Client: My target is HPr, a bacterial phosphocarrier protein. Where does my minibinder sit on it?

Target: MEKEFIIANEKGLHARPATLLVSIASKFDCNITVTYDGVTVDLKSIMNVLSLGLKRGSLITIRTDGVDEVAALKKISENIVNFNLR

Starting binder: SNDIREFLEYLRESGILSDRTIERIERFFDEYLEEEEEEEEEEEAQRVLTAFLIIRDALQKERKDHPEEVKEALEAFKERFGPYLEEYGF

Predicted starting complex, target first:
């Protein structure tokens, strides 16, 4: 499954929200990736996620593939939406 | 915060991670852990979780060839910092 998001928070996806997002992704068995500007990394890798440098306005695509792909995308989407409202 | 960096010395002495990898972890700690702590317990738990995820990333590359050593290193982190990680299910 996949879904696009725009990072809306003024500080971008900095260490605190990135930590929470990666920790949520880590609970699921499926493969989870994030794509930004043609670069795709494992959403379970905090070092790679932080290295993307996601700022306000960054367009990302989240992809989930596996047994729990639906639940994973739902939970990740809720986290990103909540982060964007702050 | 000194406790987290002391854990890096344990990893360095174990030999499971190269000096270059340890230095990369230290750079991530310097950039992403060091200055945002103004609030107390919740901030510390998130800092510990961030450090755990960074160390886990670095150890993943060694899991194929050294699965038991990686498991032991992650368990040692959890034993030392377990109260901070339980809220997050680790």
């Amino acid at each position: 499954m996949e879904k696009e998001f725009i990072i809306a928070n003024e500080k971008g996806l900095h260490a605190r929200p990135a930590t929470l997002l990666v920790s949520i992704a880590s609970k699921f068995d499926c493969n989870i990736t994030v794509t930004y500007d043609g670069v795709t990394v494992d959403l379970k890798s905090i070092m790679n996620v932080l290295s993307l440098g996601l700022k306000r306005g960054s367009l990302i695509t989240i992809r989930t593939d596996g047994v729990d792909e639906v639940a994973a995308l739902k939970k990740i989407s809720e986290n990103i939406v909540n982060f964007n409202l702050r | 915060s000194n406790d987290i960096r002391e854990f890096l010395e344990y990893l360095r002495e174990s030999g499971i991670l190269s000096d270059r990898t340890i230095e990369r972890i230290e750079r991530f700690f310097d950039e992403y852990l060091e200055e945002e702590e103004e609030e107390e317990e919740e901030e510390e738990a998130q800092r510990v979780l961030t450090a755990f995820l960074i160390i886990r990333d670095a150890l993943q590359k060694e899991r194929k060839d050294h699965p038991e050593e990686v498991k032991e290193a992650l368990e040692a982190f959890k034993e030392r910092f377990g109260p901070y990680l339980e809220e997050y299910g680790f």

Consultant: It covers a mostly helical face, with nonpolar target residues I46, M47 and L50 alongside polar R16, T19, S23 and S45. All structures and outcomes here are computed, with no experiment behind them. Residues are the binder's unless assigned to the target.

Client: F28 rests on target M47 and L50, while D57 hydrogen-bonds to target S45 and the backbone of target I46 and M47. Is binding enhanced by F28D with D57T?

Consultant: No, predicted binding is greatly diminished, and no reliable pose emerges. Putting charge against a nonpolar patch while shortening a hydrogen-bonding side chain probably undermines both sites.

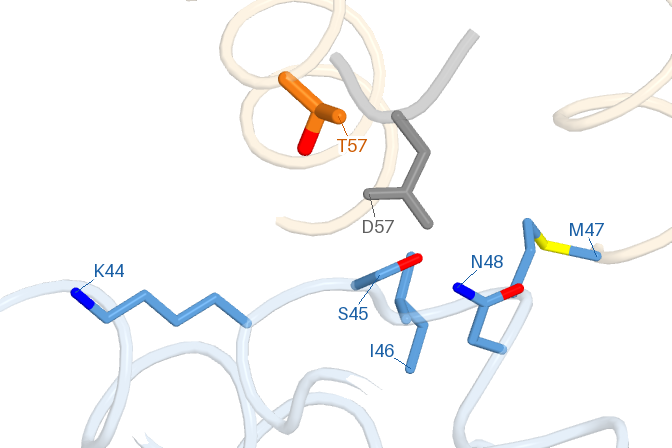
D57T near target K44 to N48, with the old side chain gray, the new orange and target residues blue. Only one of the repeated predictions is pictured each time, with dashes for its possible hydrogen bonds; the discussion ignores those that don't recur across predictions.

Client: Judge F28W with D57Q, at those same contacts: does binding drop?

Consultant: Yes, it is predicted to drop sharply. W28 touches target M47 but misses L50. Q57 keeps the backbone bonds but hydrogen-bonds to target N48 instead of S45. Both may be too large.

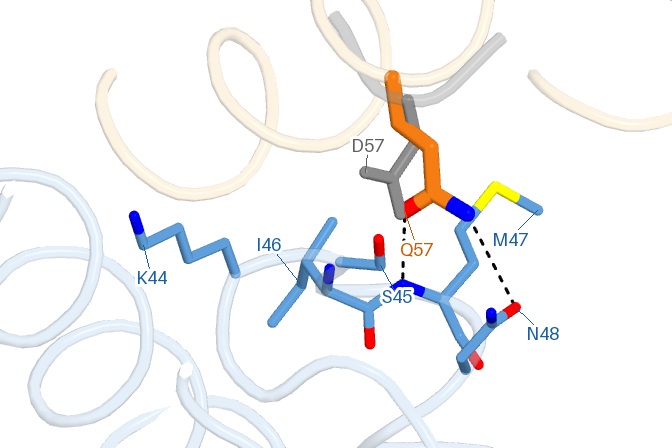
D57Q beside target S45, I46, M47 and N48.

Client: E43 only grazes target R16. Would E43I, with D57E at target S45, bind less well than the parent?

Consultant: Yes, less well, by prediction. I43 leans on target R16 and E57 keeps aspartate's bonds, but R56 loses its bond to the target K44 backbone and F90 leaves target S26. The longer acid may displace the helix.

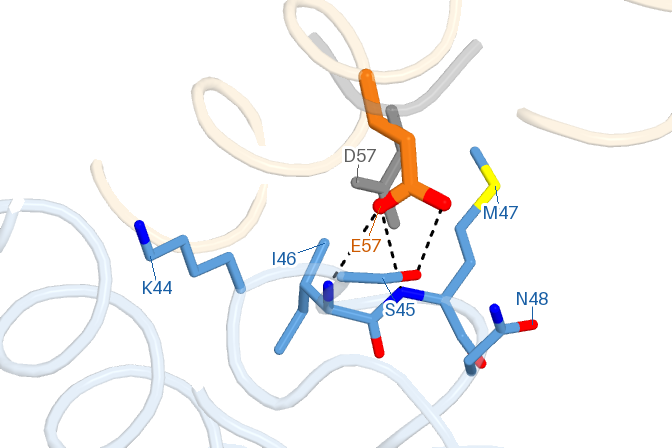
D57E beside target K44, S45, I46 and M47.

Client: Q46 hydrogen-bonds to target R16, and terminal F90 lies against target S23 and S26. Would a Q46M, F90Y mutant lose grip?

Consultant: No, its modelled grip stays about the same, and the parent stands. M46 spreads over target R16, T19 and L20, while Y90 hydrogen-bonds to target S23. These opposite trades between packing and hydrogen bonding may cancel.

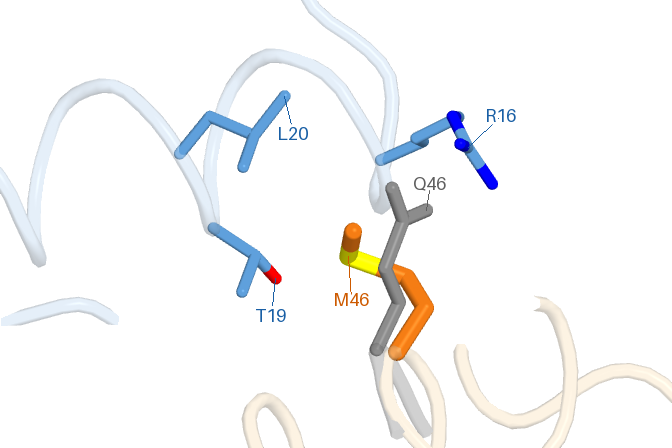
Q46M among target R16, T19 and L20.

Client: In helix 2, Y32 touches target A15 and L50, beside F28 on target M47 and L50. Is binding enhanced by F28M with Y32F?

Consultant: No, computed binding is diminished. F32 keeps both contacts, but M28 reaches only target M47, suggesting that the ring at 28 is missed.

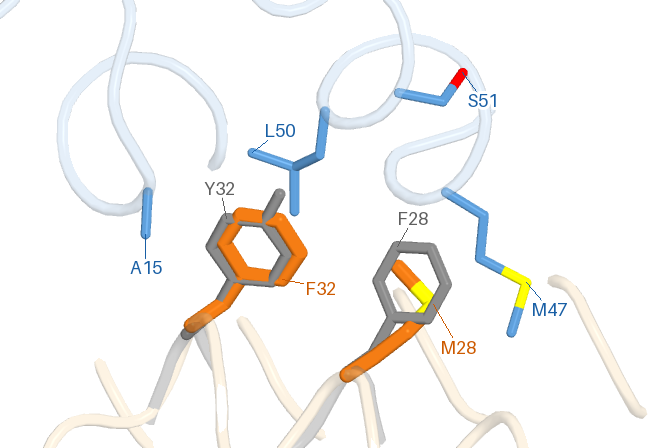
Y32F and F28M facing target A15, M47 and L50.

Client: R24 lies against target M47. Judge R24L, with Y32H at target A15 and L50: does binding drop?

Consultant: No, predicted binding climbs, and this mutant becomes the parent. Both positions keep their partners. E43 replaces Q46 in packing against target R16, and T50 settles onto target T19. Leucine plausibly suits methionine better than charged arginine does, though either mutation could be responsible.

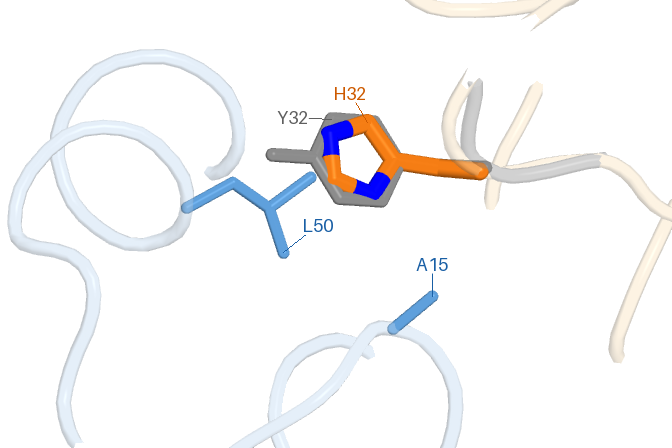
Y32H facing target A15 and L50.

Client: With E43 now on target R16, and F28 on target M47 and L50, would F28M with E43D bind less well than this parent?

Consultant: Yes, it is expected to bind less well. D43 forms a salt bridge with target R16, but M28 again misses target L50, which may outweigh the new charge pair.

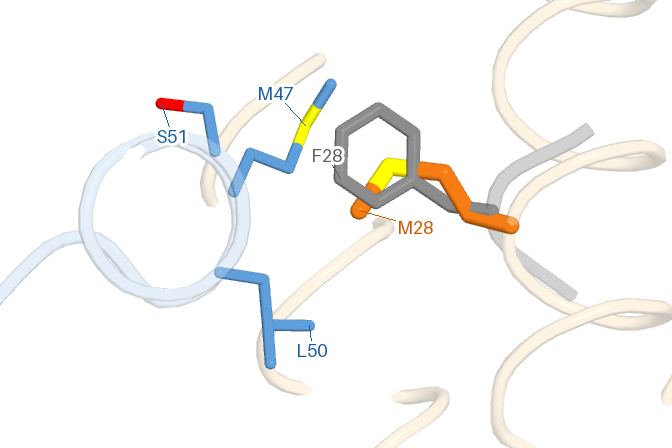
F28M near target M47, L50 and S51.

Client: If those same residues underwent F28Y and E43V, would the binder lose grip?

Consultant: Yes, its predicted grip loosens. Y28 keeps its packing and hydrogen-bonds to target S51 and the target M47 backbone, while V43 leaves target R16. That loss, or the cost of burying a hydroxyl, may exceed what the bonds repay.

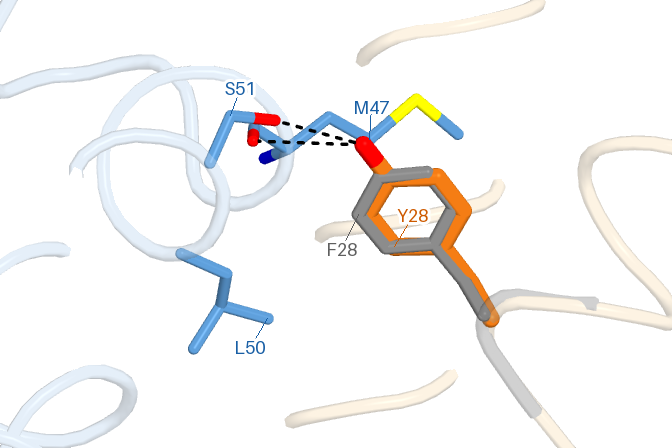
F28Y near target M47, L50 and S51.

Client: In helix 3, I54 meets target I46 and M47, and R56 hydrogen-bonds to target S26 and the target K44 backbone. Is binding enhanced by I54F with R56Y?

Consultant: No, modelled binding is greatly diminished. F54 adds target L50, but Y56 finds no lasting partner and L24 leaves target M47. Lost hydrogen bonds and crowding by the ring could both contribute.

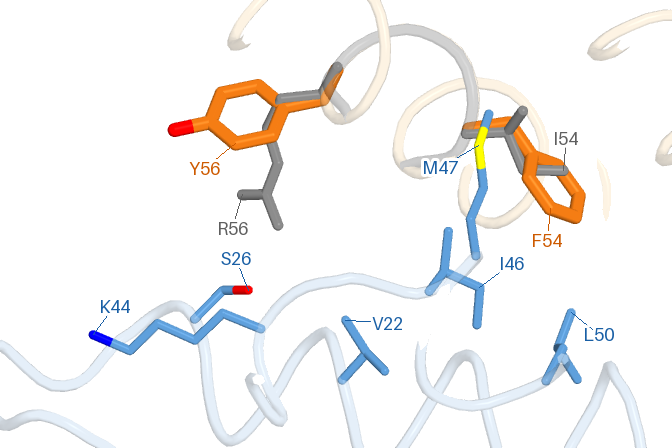
I54F and R56Y with target S26, K44, I46, M47 and L50.

Client: H32 touches target A15 and L50. Judge H32F, with F28M at target M47 and L50: does binding drop?

Consultant: Yes, steeply, in the prediction. F32 keeps its partners, but M28 misses target L50, L24 and I54 leave target M47, and E43 leaves target R16. The pair seems to unsettle the surrounding packing.

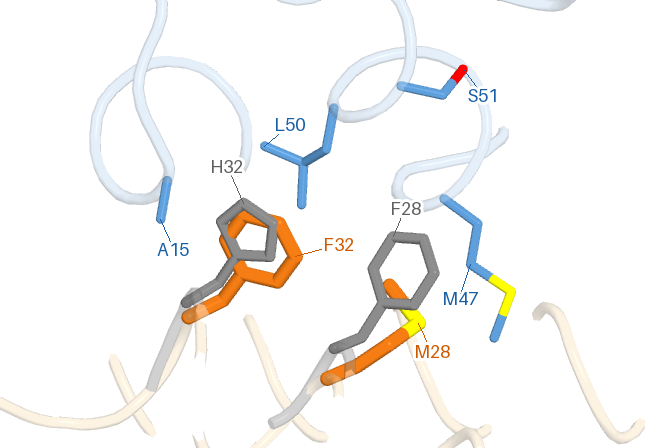
H32F and F28M facing target A15, M47 and L50.

Client: Y88 touches target L20, and its backbone hydrogen-bonds to target K27. Would Y88L, with F28H at target M47 and L50, bind less well than the parent?

Consultant: Yes, far less well, as computed. L88 keeps the backbone bond but loses target L20, and H28 retains only target M47. The smaller side chains probably leave nonpolar surface uncovered.

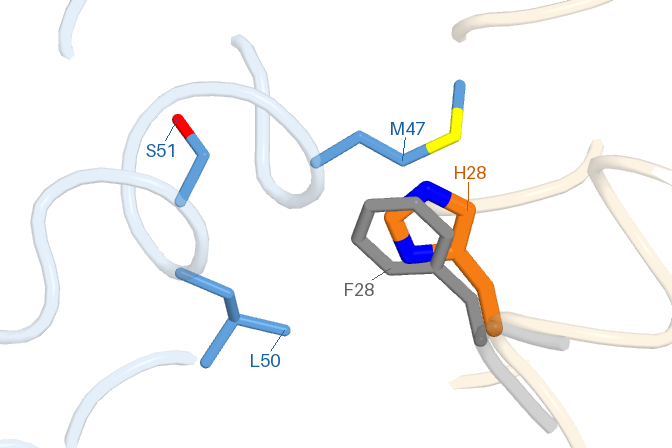
F28H near target M47, L50 and S51.

Client: Loop residue E39 has no stable target contact, and Q46 now just brushes target R16, T19 and L20. Would an E39P, Q46I mutant lose grip?

Consultant: No, its predicted grip tightens, making it the new parent. Binder I46 packs against target R16, which gains a salt bridge from E42 and loses E43. H32 leaves target A15. P39 stays off the target but may stiffen the loop, so the credit cannot be assigned.

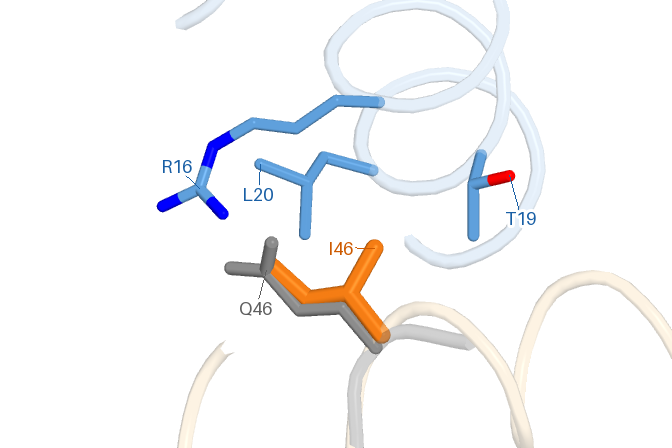
Q46I among target R16, T19 and L20.

Client: I54 sits on target I46 and M47, while E87 in helix 4 has no steady partner. Is binding enhanced by I54L with E87P?

Consultant: No, predicted binding is diminished. L54 keeps both partners and P87 gains none, but T50 loses packing against target T19, as does D57 against target M47. Leucine's shape or proline's strain on a helix could be responsible.

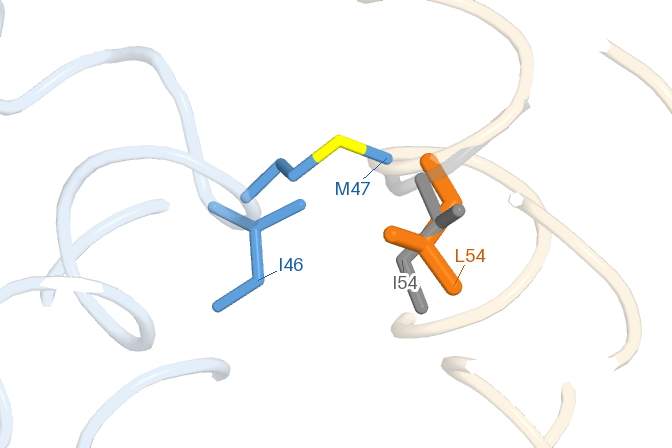
I54L against target I46 and M47.

Client: I25 makes no lasting target contact. Judge I25V with the same I54L: does binding drop?

Consultant: Yes, computed binding drops. V25 grazes target M47, and L54 keeps its partners, but T50 again loses its packing. The repetition points toward leucine's different branching.

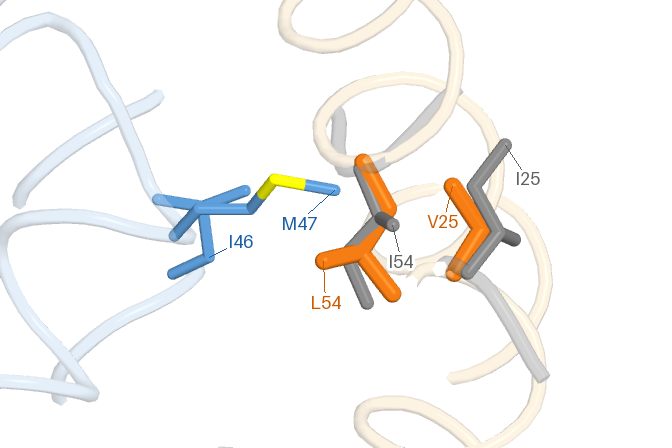
I54L and I25V near target I46 and M47.

Client: A45 has no stable target contact, and F90 rests on target S23 and S26. Would A45S with F90Y bind less well than the parent?

Consultant: Yes, less well, by prediction. Binder S45 gains no contact, and Y90 only skims target S23, S26 and K27. Since an earlier mutant tolerates F90Y, serine may be weakening helix 3.

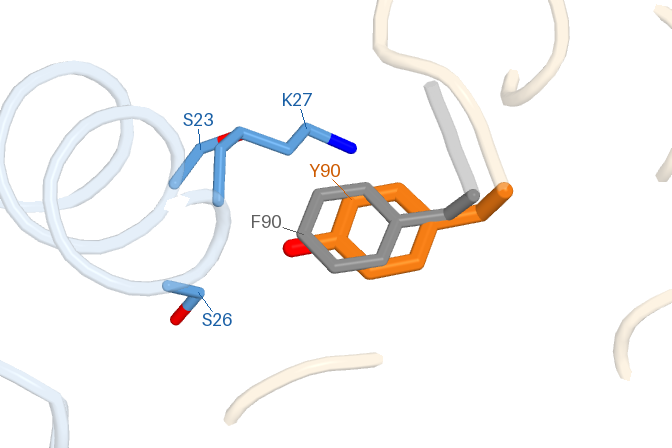
F90Y near target S23, S26 and K27.

Client: If F90Y at that same patch were paired with I25V, off the interface, would the binder lose grip?

Consultant: No, its expected grip stays about the same, and neither mutation is kept. Y90 hydrogen-bonds to target S23 and leans on target K27, while V25 makes no steady contact. Both seem tolerated, which strengthens the suspicion of A45S and I54L.

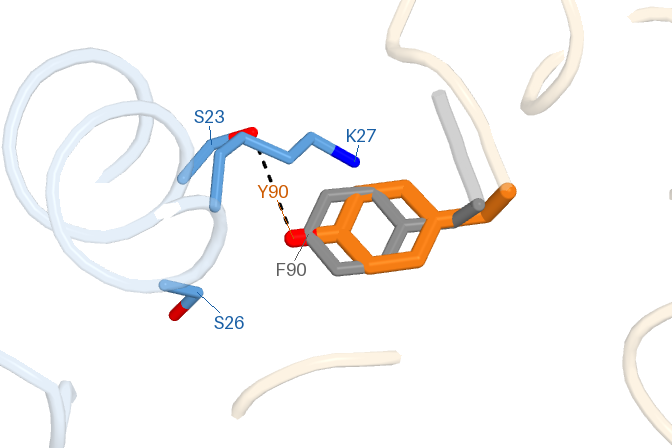
F90Y beside target S23, S26 and K27.

Client: R20 has no lasting target partner. Is binding enhanced by R20S, with I54L at target I46 and M47?

Consultant: No, predicted binding is greatly diminished. S20 gains nothing, L54 keeps its partners, and T50 again loses packing against target T19. The contacts do not explain why this fall is larger.

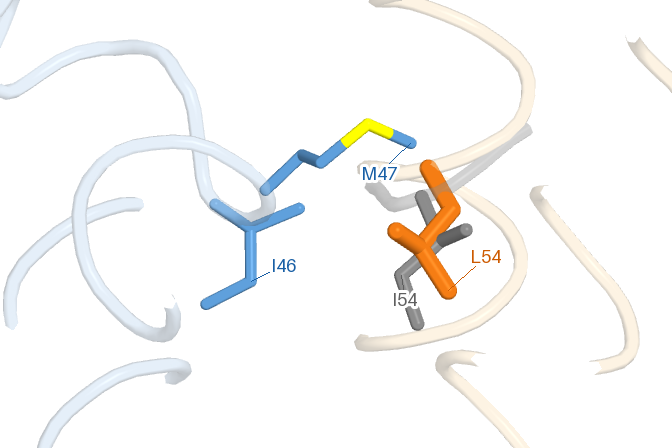
I54L beside target I46 and M47.

Client: Neither R5 in helix 1 nor V70 in helix 4 engages the target. Judge R5Y with V70I: does binding drop?

Consultant: No, modelled binding holds steady, probably because both remain off the interface. The parent is retained.

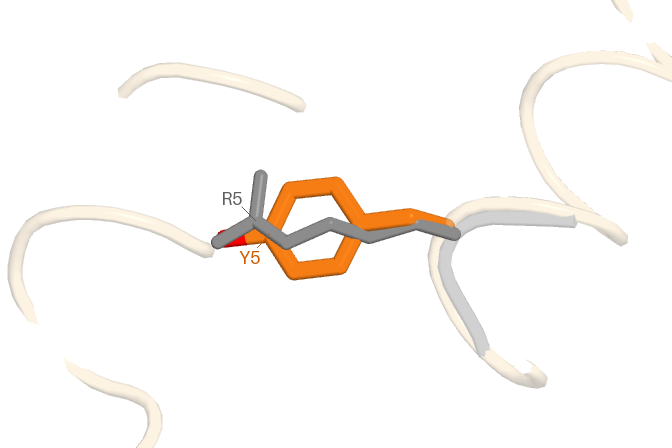
R5Y, with no target residue close enough to draw.

Client: Which design comes out best?

Consultant: The one carrying R24L, Y32H, E39P and Q46I. It is predicted to bind far better than the start, with a confidently modelled interface.

Final binder: SNDIREFLEYLRESGILSDRTIELIERFFDEHLEEEEEPEEEEEAIRVLTAFLIIRDALQKERKDHPEEVKEALEAFKERFGPYLEEYGF

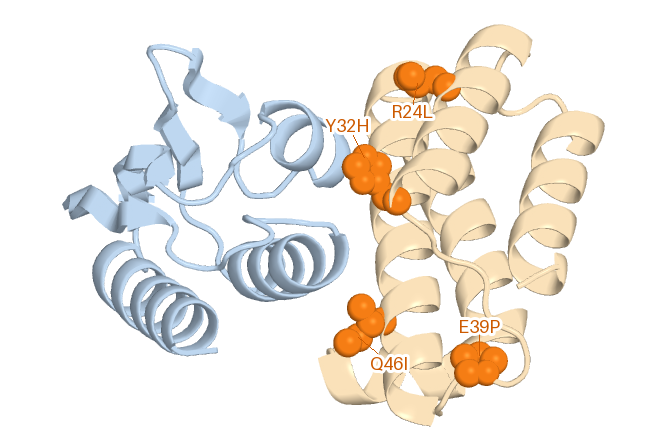
The final complex, with the target pale blue, the binder pale orange and side chains changed from the start as orange spheres.

Client: So what does this target want from a binder?

Consultant: The predictions favor closely fitted nonpolar side chains over target I46, M47 and L50: leucine at 24 and 53, phenylalanine at 28 and isoleucine at 54, bordered by histidine at 32. They favor short aspartate at 57 for target S45 and the adjoining backbone, and arginine at 56 for target S26 and K44. Target R16 is served by isoleucine at 46 and glutamate at 42, and target T19 by L49 and T50. Aromatic rings at 88 and 90 cover the edge around target L20 and S23.

They disfavor replacing F28 or D57, reshaping I54 and giving up R56's hydrogen bonds, even when new contacts appear. Because mutations come in pairs here, each single-position preference remains an inference.